Interviewer: The target is a DUF4174 domain-containing protein from Aureimonas.

Target sequence: MDFHLLAPVLLASGVAASAGSLDALRWENRVLLFVSSEGGAADAERQEAFLRGRERDLAERQMTVIAVRGQDVRVLAGKAPRDLSADALRRETRVGDAPFVAVLIGLDGGVKWTSRTPTPLDEINAVIDAMPMRRAGLDR

Starting nanobody, numbered sequentially along the chain: QVQLVESGGGLVRTGGSLRLSCAASGSLTPILQTKWYRQAPGLQREWIATITSEGAVVYASSVEGRFTGSRENEETVYLYLNNLEPEDTAVYYCEVAELRVLRYYWGQGTQVTVSS

Computed backbone of the complex, before any changes:
């Protein structure tokens, strides 16, 4: 068995904002991650409000939704690893110092979209639905 | 030093068309996305369109069907504004997000004025 073929794929799969904490979700779920500091609390609340009552839409697109507020990590929808760390998620997604950042992570674990403002789910869904793999029907 | 420059604005009559461009100068790491916003006097900035590196192009409902976004190359995107109305009068801005560090860059804007 040639291990070189496996090792380069794993090492080369690191992209900007790759989240090692979320590796278990690779090829299982897309992730909507939004991260806020104290100054972004209103934006975080508005982002959550855009998602309320939309559980069917989230599930249909295999979405996990994670909110990080300060040091608090909440899983709002979908599958998630246990014991997620706010600091690790911030570091791994490289969200910087903005009061609020939303990040969409695709099935391959790569960052596909980002926003500094709360975004309606229909806009996020449009980005997901425009992805080549989603358009071709090669994923769920 | 990375700079984004919007250009292509101007004065047009109702029903006219313009092509805006957003060009990066300097060296950027791979670009994740370019977004277009506009801001009319006294109003909040309005998101118009998002163009991702993977080829997704999405629009705000207020401009869908009239505006078309495209990527020319890694450093330049266009926004085609068709069937312009006085309500489209604004300063148009682009925002670029880098892929590897999620750093954001903004241009200084280009003015679009639509007369009756």
């Amino acid at each position: 068995m040639d291990f070189h073929l496996l090792a380069p794929v794993l090492l080369a799969s690191g992209v900007a904002a790759s989240a090692g904490s979320l590796d278990a979700l690779r090829w299982e779920n897309r992730v909507l991650l939004f991260v806020s500091s104290e100054g972004g609390a209103a934006d975080a609340e508005r982002q959550e409000a855009f998602l309320r009552g939309r559980e069917r839409d989230l599930a249909e697109r295999q979405m996990t939704v994670i909110a990080v507020r300060g040091q608090d990590v909440r899983v709002l929808a979908g599958k998630a690893p246990r014991d997620l760390s706010a600091d690790a998620l911030r570091r791994e997604t490289r969200v910087g110092d903005a009061p609020f950042v939303a990040v969409l992570i695709g099935l391959d674990g790569g960052v596909k979209w980002t926003s500094r403002t709360p975004t309606p789910l229909d806009e996020i869904n449009a980005v997901i639905d425009a992805m080549p793999m989603r358009r071709a029907g090669l994923d769920r | 030093q990375v700079q984004l420059v919007e250009s292509g604005g101007g004065l047009v009559r109702t029903g006219g068309s313009l092509r805006l461009s957003c060009a990066a100068s300097g060296s950027l790491t791979p670009i994740l996305q370019t977004k277009w916003y506009r801001q009319a006097p006294g109003l909040q900035r309005e998101w118009i369109a998002t163009i991702t590196s993977e080829g997704a192009v999405v629009y705000a409902s207020s401009v869908e069907g009239r505006f078309t976004g495209s990527r020319e190359n890694e450093e330049t995107v266009y926004l085609y504004l068709n069937n312009l109305e006085p309500e489209d009068t604004a300063v148009y801005y682009c925002e670029v997000a880098e892929l590897r560090v999620l750093r954001y860059y903004w241009g200084q804007g280009t003015q679009v004025t639509v007369s009756s």

Designer: Every structure and every statement about binding here comes from computation, not measurement.

Interviewer: What happens with L32I in CDR1 and L99F in CDR3?

Designer: Predicted binding is about the same. The binder's L32 lies against target V111 through T114, and isoleucine keeps all of that except K112. Its L99 only grazes V111, whereas the larger phenylalanine rests on both V111 and R94. A loss and a gain may cancel, and neither replacement is kept.

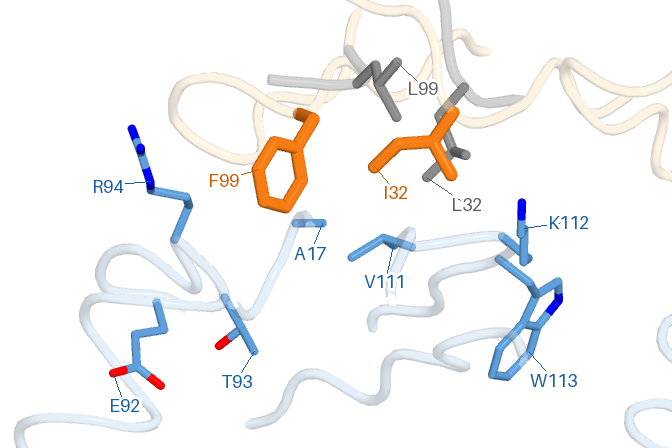
L32I and L99F near target R94, V111, K112 and W113, with old side chains gray, new ones orange and target residues blue. The close-ups each come from a single predicted structure, whose polar contacts are dashed; some don't hold up in repeat predictions, and the text doesn't count them.

Interviewer: And Q33E in CDR1 with R100G in CDR3?

Designer: This candidate scores above the start and becomes the current lead. Glutamate keeps the glutamine's hydrogen bond to the backbone of target T114, but leans on W113 instead of T114. R100 has a backbone hydrogen bond to target R94, which glycine here only brushes. Meanwhile, binder L99 settles onto V111, K112 and T114 as L32 lets go of V111 through W113. Removing a positive charge near R94 may help, as may a more flexible loop, but neither replacement can be credited alone.

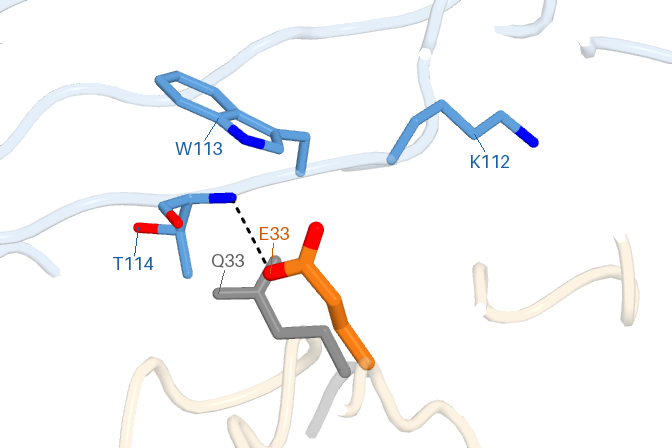
Q33E with target K112, W113 and T114.

Interviewer: What does V58G do in CDR2?

Designer: It is predicted to strengthen binding, and joins the current lead. Valine presses on A126 and V127 of a target helix, while glycine only skims those and A130. Other binder residues gain contact: K35 with W113, T50 with V127 and A56 with A130. I infer that the branched side chain holds its neighbours away from the target.

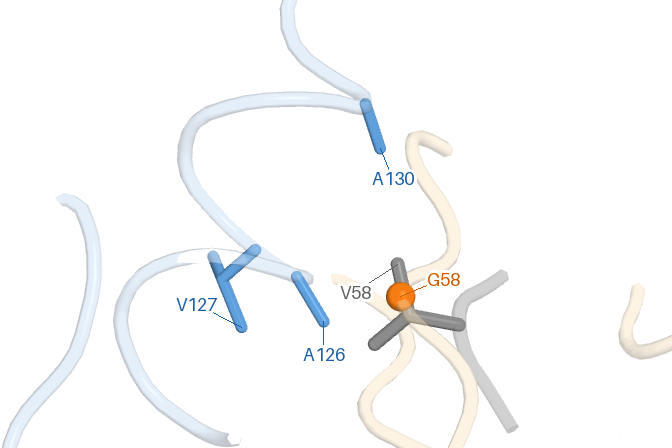
V58G with target A126, V127 and A130.

Interviewer: How about E33F?

Designer: Predicted binding is weaker, so E33 stays. The ring lies on target W113 and T114, but it cannot make the glutamate's hydrogen bond to the T114 backbone. Binder K35 also loses its bond to that backbone and pairs with target E123. The bulky ring seems to disturb the polar contacts along this strand.

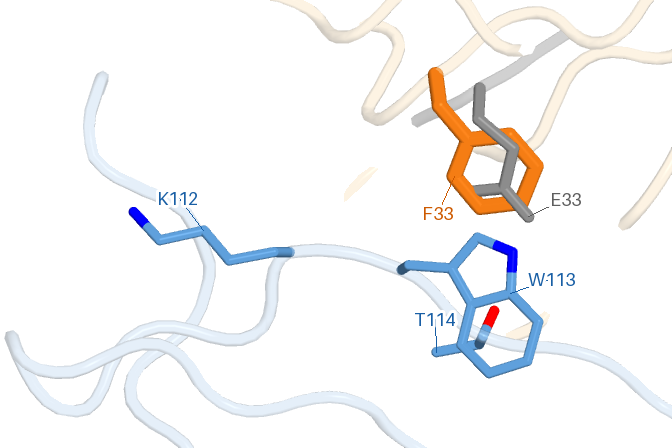
E33F with target K112, W113 and T114.

Interviewer: What if E33Q and G58V restore those starting residues?

Designer: The candidate scores far below the current lead. Glutamine still bonds to the target's T114 backbone, but rests on T114 instead of W113. Valine returns to A126 and V127, and the binder loses K35's contact with W113 and T50's with V127, though E54 now lies against K112. The lost contacts are ones that arrived with G58, which casts suspicion on the valine without isolating it.

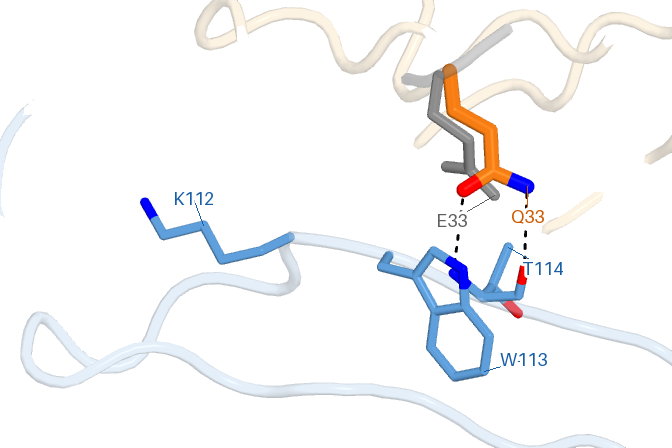
E33Q with target K112, W113 and T114.

Interviewer: What about T50N in CDR2 with G100L?

Designer: They underperform badly in silico, and no reliable binding arrangement emerges. In the current lead, T50 sits against target V127, and G100 now shows a backbone hydrogen bond to R94. Asparagine may be too polar beside that valine, or leucine may constrain the loop, but I cannot tell which matters.

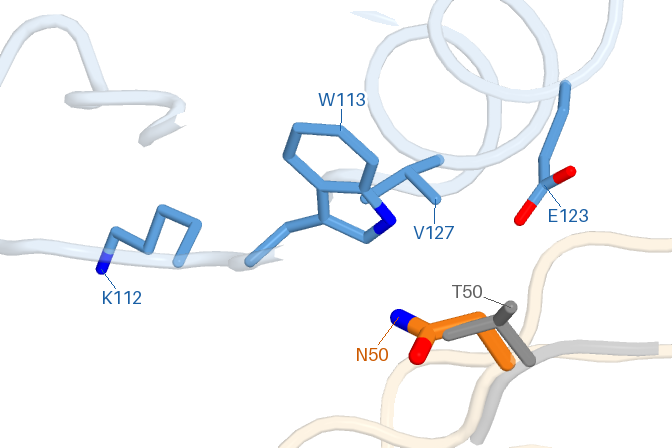
T50N with target K112, W113, E123 and V127.

Interviewer: And E54S, also in CDR2?

Designer: The candidate is predicted to bind much more weakly. E54 forms a salt bridge with target K112, whereas the short, neutral serine finds no lasting partner. With only this residue changed, the charge pair looks important.

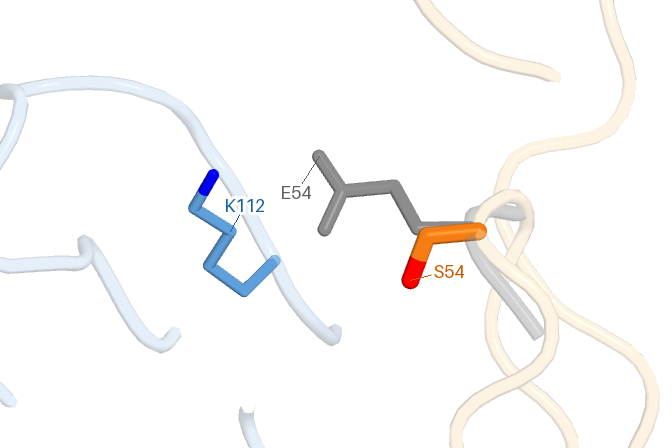
E54S with target K112.

Interviewer: How does K35V in CDR1 fare alongside L102D in CDR3?

Designer: Predicted binding is far weaker, and the nanobody cannot be placed with confidence. K35 lies along target W113 and bonds to the T114 backbone, a bond valine's side chain cannot make. L102 nestles among target V95, V101 and T114, a largely nonpolar spot where aspartate's charge would probably be costly. Either replacement could be responsible.

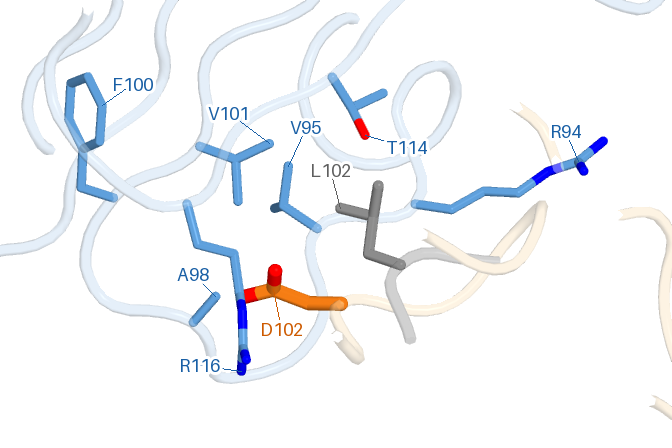
L102D, with the variant laid onto the earlier design's pose, near target R94, V95, V101 and T114.

Interviewer: What comes of L32M with Y104Q in CDR3?

Designer: That pair scores well below the current lead, where L32 again touches target V111, K112 and W113. Methionine contacts V111 and T114 instead. Glutamine stays against target R116 but lacks the tyrosine's hydrogen bond to T114. Binder K35 also trades its T114 bond for a salt bridge with E123, and L102 gains a backbone bond to R116. The lost bonds to T114 may outweigh these gains, though the replacements cannot be judged separately.

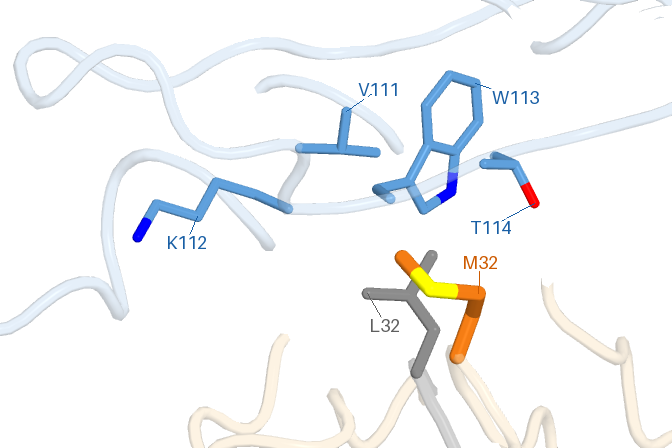
L32M with target V111, K112, W113 and T114.

Interviewer: What is the effect of Y59Q in CDR2?

Designer: It is predicted to weaken binding, so the tyrosine stays. Both residues make only glancing contact with target A126, and the contacts do not explain the drop.

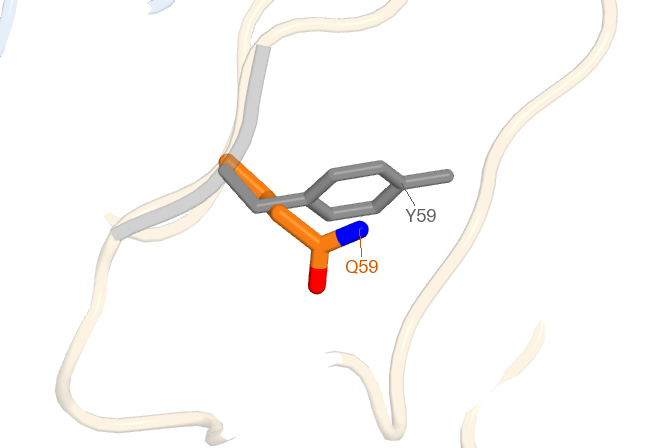
Y59Q, with no target residue close enough to be drawn.

Interviewer: And K35I?

Designer: It falls far below the current lead in silico, leaving no dependable model of the complex. Lysine offers a long hydrocarbon stem to target W113 and an amino group to the T114 backbone. Isoleucine is shorter, branched and unable to supply that bond. This also suggests that K35V could account for the earlier drop without any contribution from L102D.

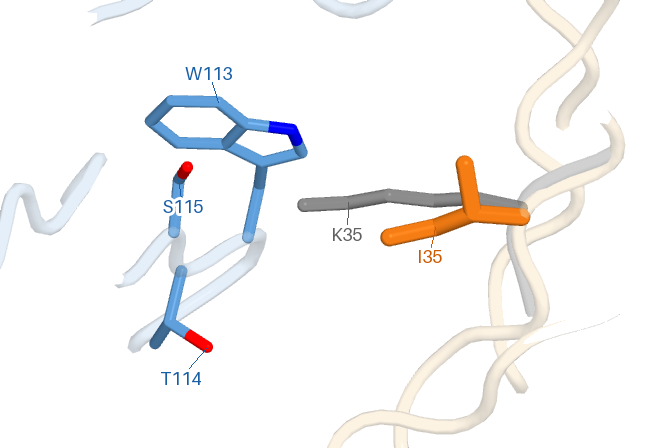
K35I, with the variant laid onto the earlier design's pose, near target W113, T114 and S115.

Interviewer: What does T50V give?

Designer: Much weaker predicted binding. Valine has nearly the same shape as threonine and still touches target V127, so the contacts offer no explanation. The threonine's hydroxyl may matter, although I see no target partner for it.

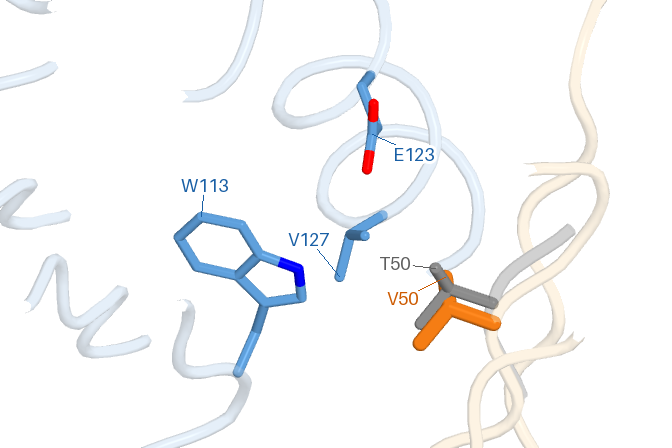
T50V with target W113, E123 and V127.

Interviewer: How does I31G in CDR1 turn out?

Designer: It outperforms the current lead in silico and takes its place. Neither isoleucine nor glycine holds a steady contact with the target, so the effect is presumably indirect, perhaps through a more pliable loop. Binder L99 gains contact with target W113, while E33 gives up its hydrogen bond to the T114 backbone. That bond is apparently dispensable here.

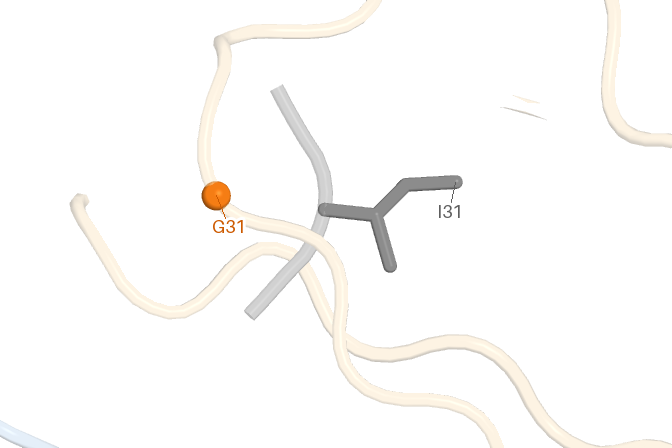
I31G, with the old binder laid onto the new pose and no target residue close enough to be drawn.

Interviewer: What about E33F together with G58A?

Designer: This candidate is predicted to bind far more weakly. Phenylalanine touches target T114 as well as W113, and alanine presses on A126 and V127 where glycine only skims them, yet binder L102 loses contact with V103. E33F alone scores below an earlier lead, so the alanine's share is uncertain. Added bulk at either site may spoil the wider fit.

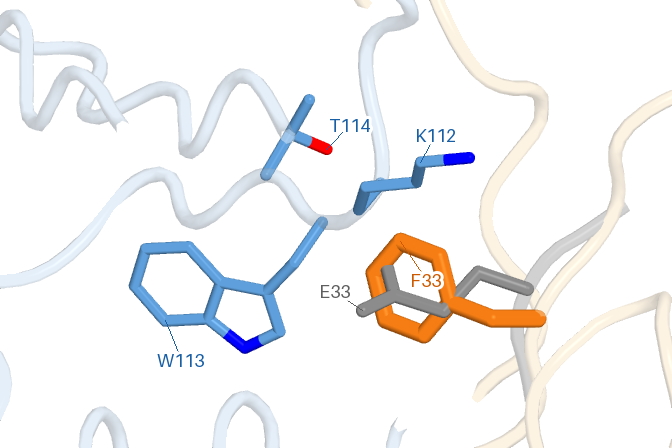
E33F with target K112, W113 and T114.

Interviewer: And E33Q with G100S?

Designer: The candidate scores about level with the current lead and is not kept. Glutamine stays on target W113 and regains the bond to the T114 backbone, while serine loses glycine's backbone bond to R94 and only grazes it. Binder K35 gains a salt bridge with E123, and Y104 touches S115. The changes may offset each other, but a negative charge at position 33 does not appear essential.

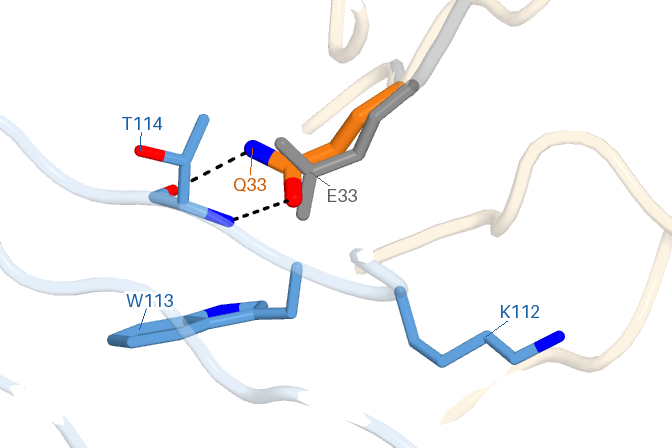
E33Q with target K112, W113 and T114.

Interviewer: Which design is best overall?

Designer: The one carrying I31G, Q33E, V58G and R100G. It scores far above the start, and its interface is modelled with confidence.

Its sequence is: QVQLVESGGGLVRTGGSLRLSCAASGSLTPGLETKWYRQAPGLQREWIATITSEGAVGYASSVEGRFTGSRENEETVYLYLNNLEPEDTAVYYCEVAELGVLRYYWGQGTQVTVSS

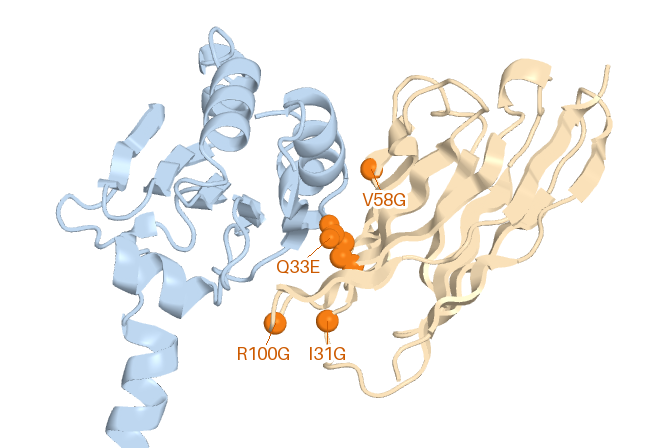
The whole final complex, with the target pale blue, the binder pale orange and the side chains that differ from the start as orange spheres.

Interviewer: What does this target want from a binder?

Designer: The predictions favor a close fit along the target's V111 to R116 stretch. Binder L99 covers V111 through T114, K35 lies on W113 and bonds to the T114 backbone, and Y104 bonds to T114 while resting on R116. Position 33, against W113, suits glutamate or probably glutamine. Acidic side chains meet the positive charges, with binder E54 on K112 and binder E95 on R116, though only E54 is probed directly. Nearby, L102 offers a nonpolar side chain to target V95, V103 and T114, and G100's backbone bonds to R94.

Along the target helix, binder W47 meets E123, T50 meets V127 and A56 meets A130. The predictions favor glycine at binder position 58, apparently letting its neighbours approach, and at 31, away from the target. They argue against phenylalanine at 33, short branched nonpolar residues at 35, valine at 50 or 58, and giving up E54 or Y59.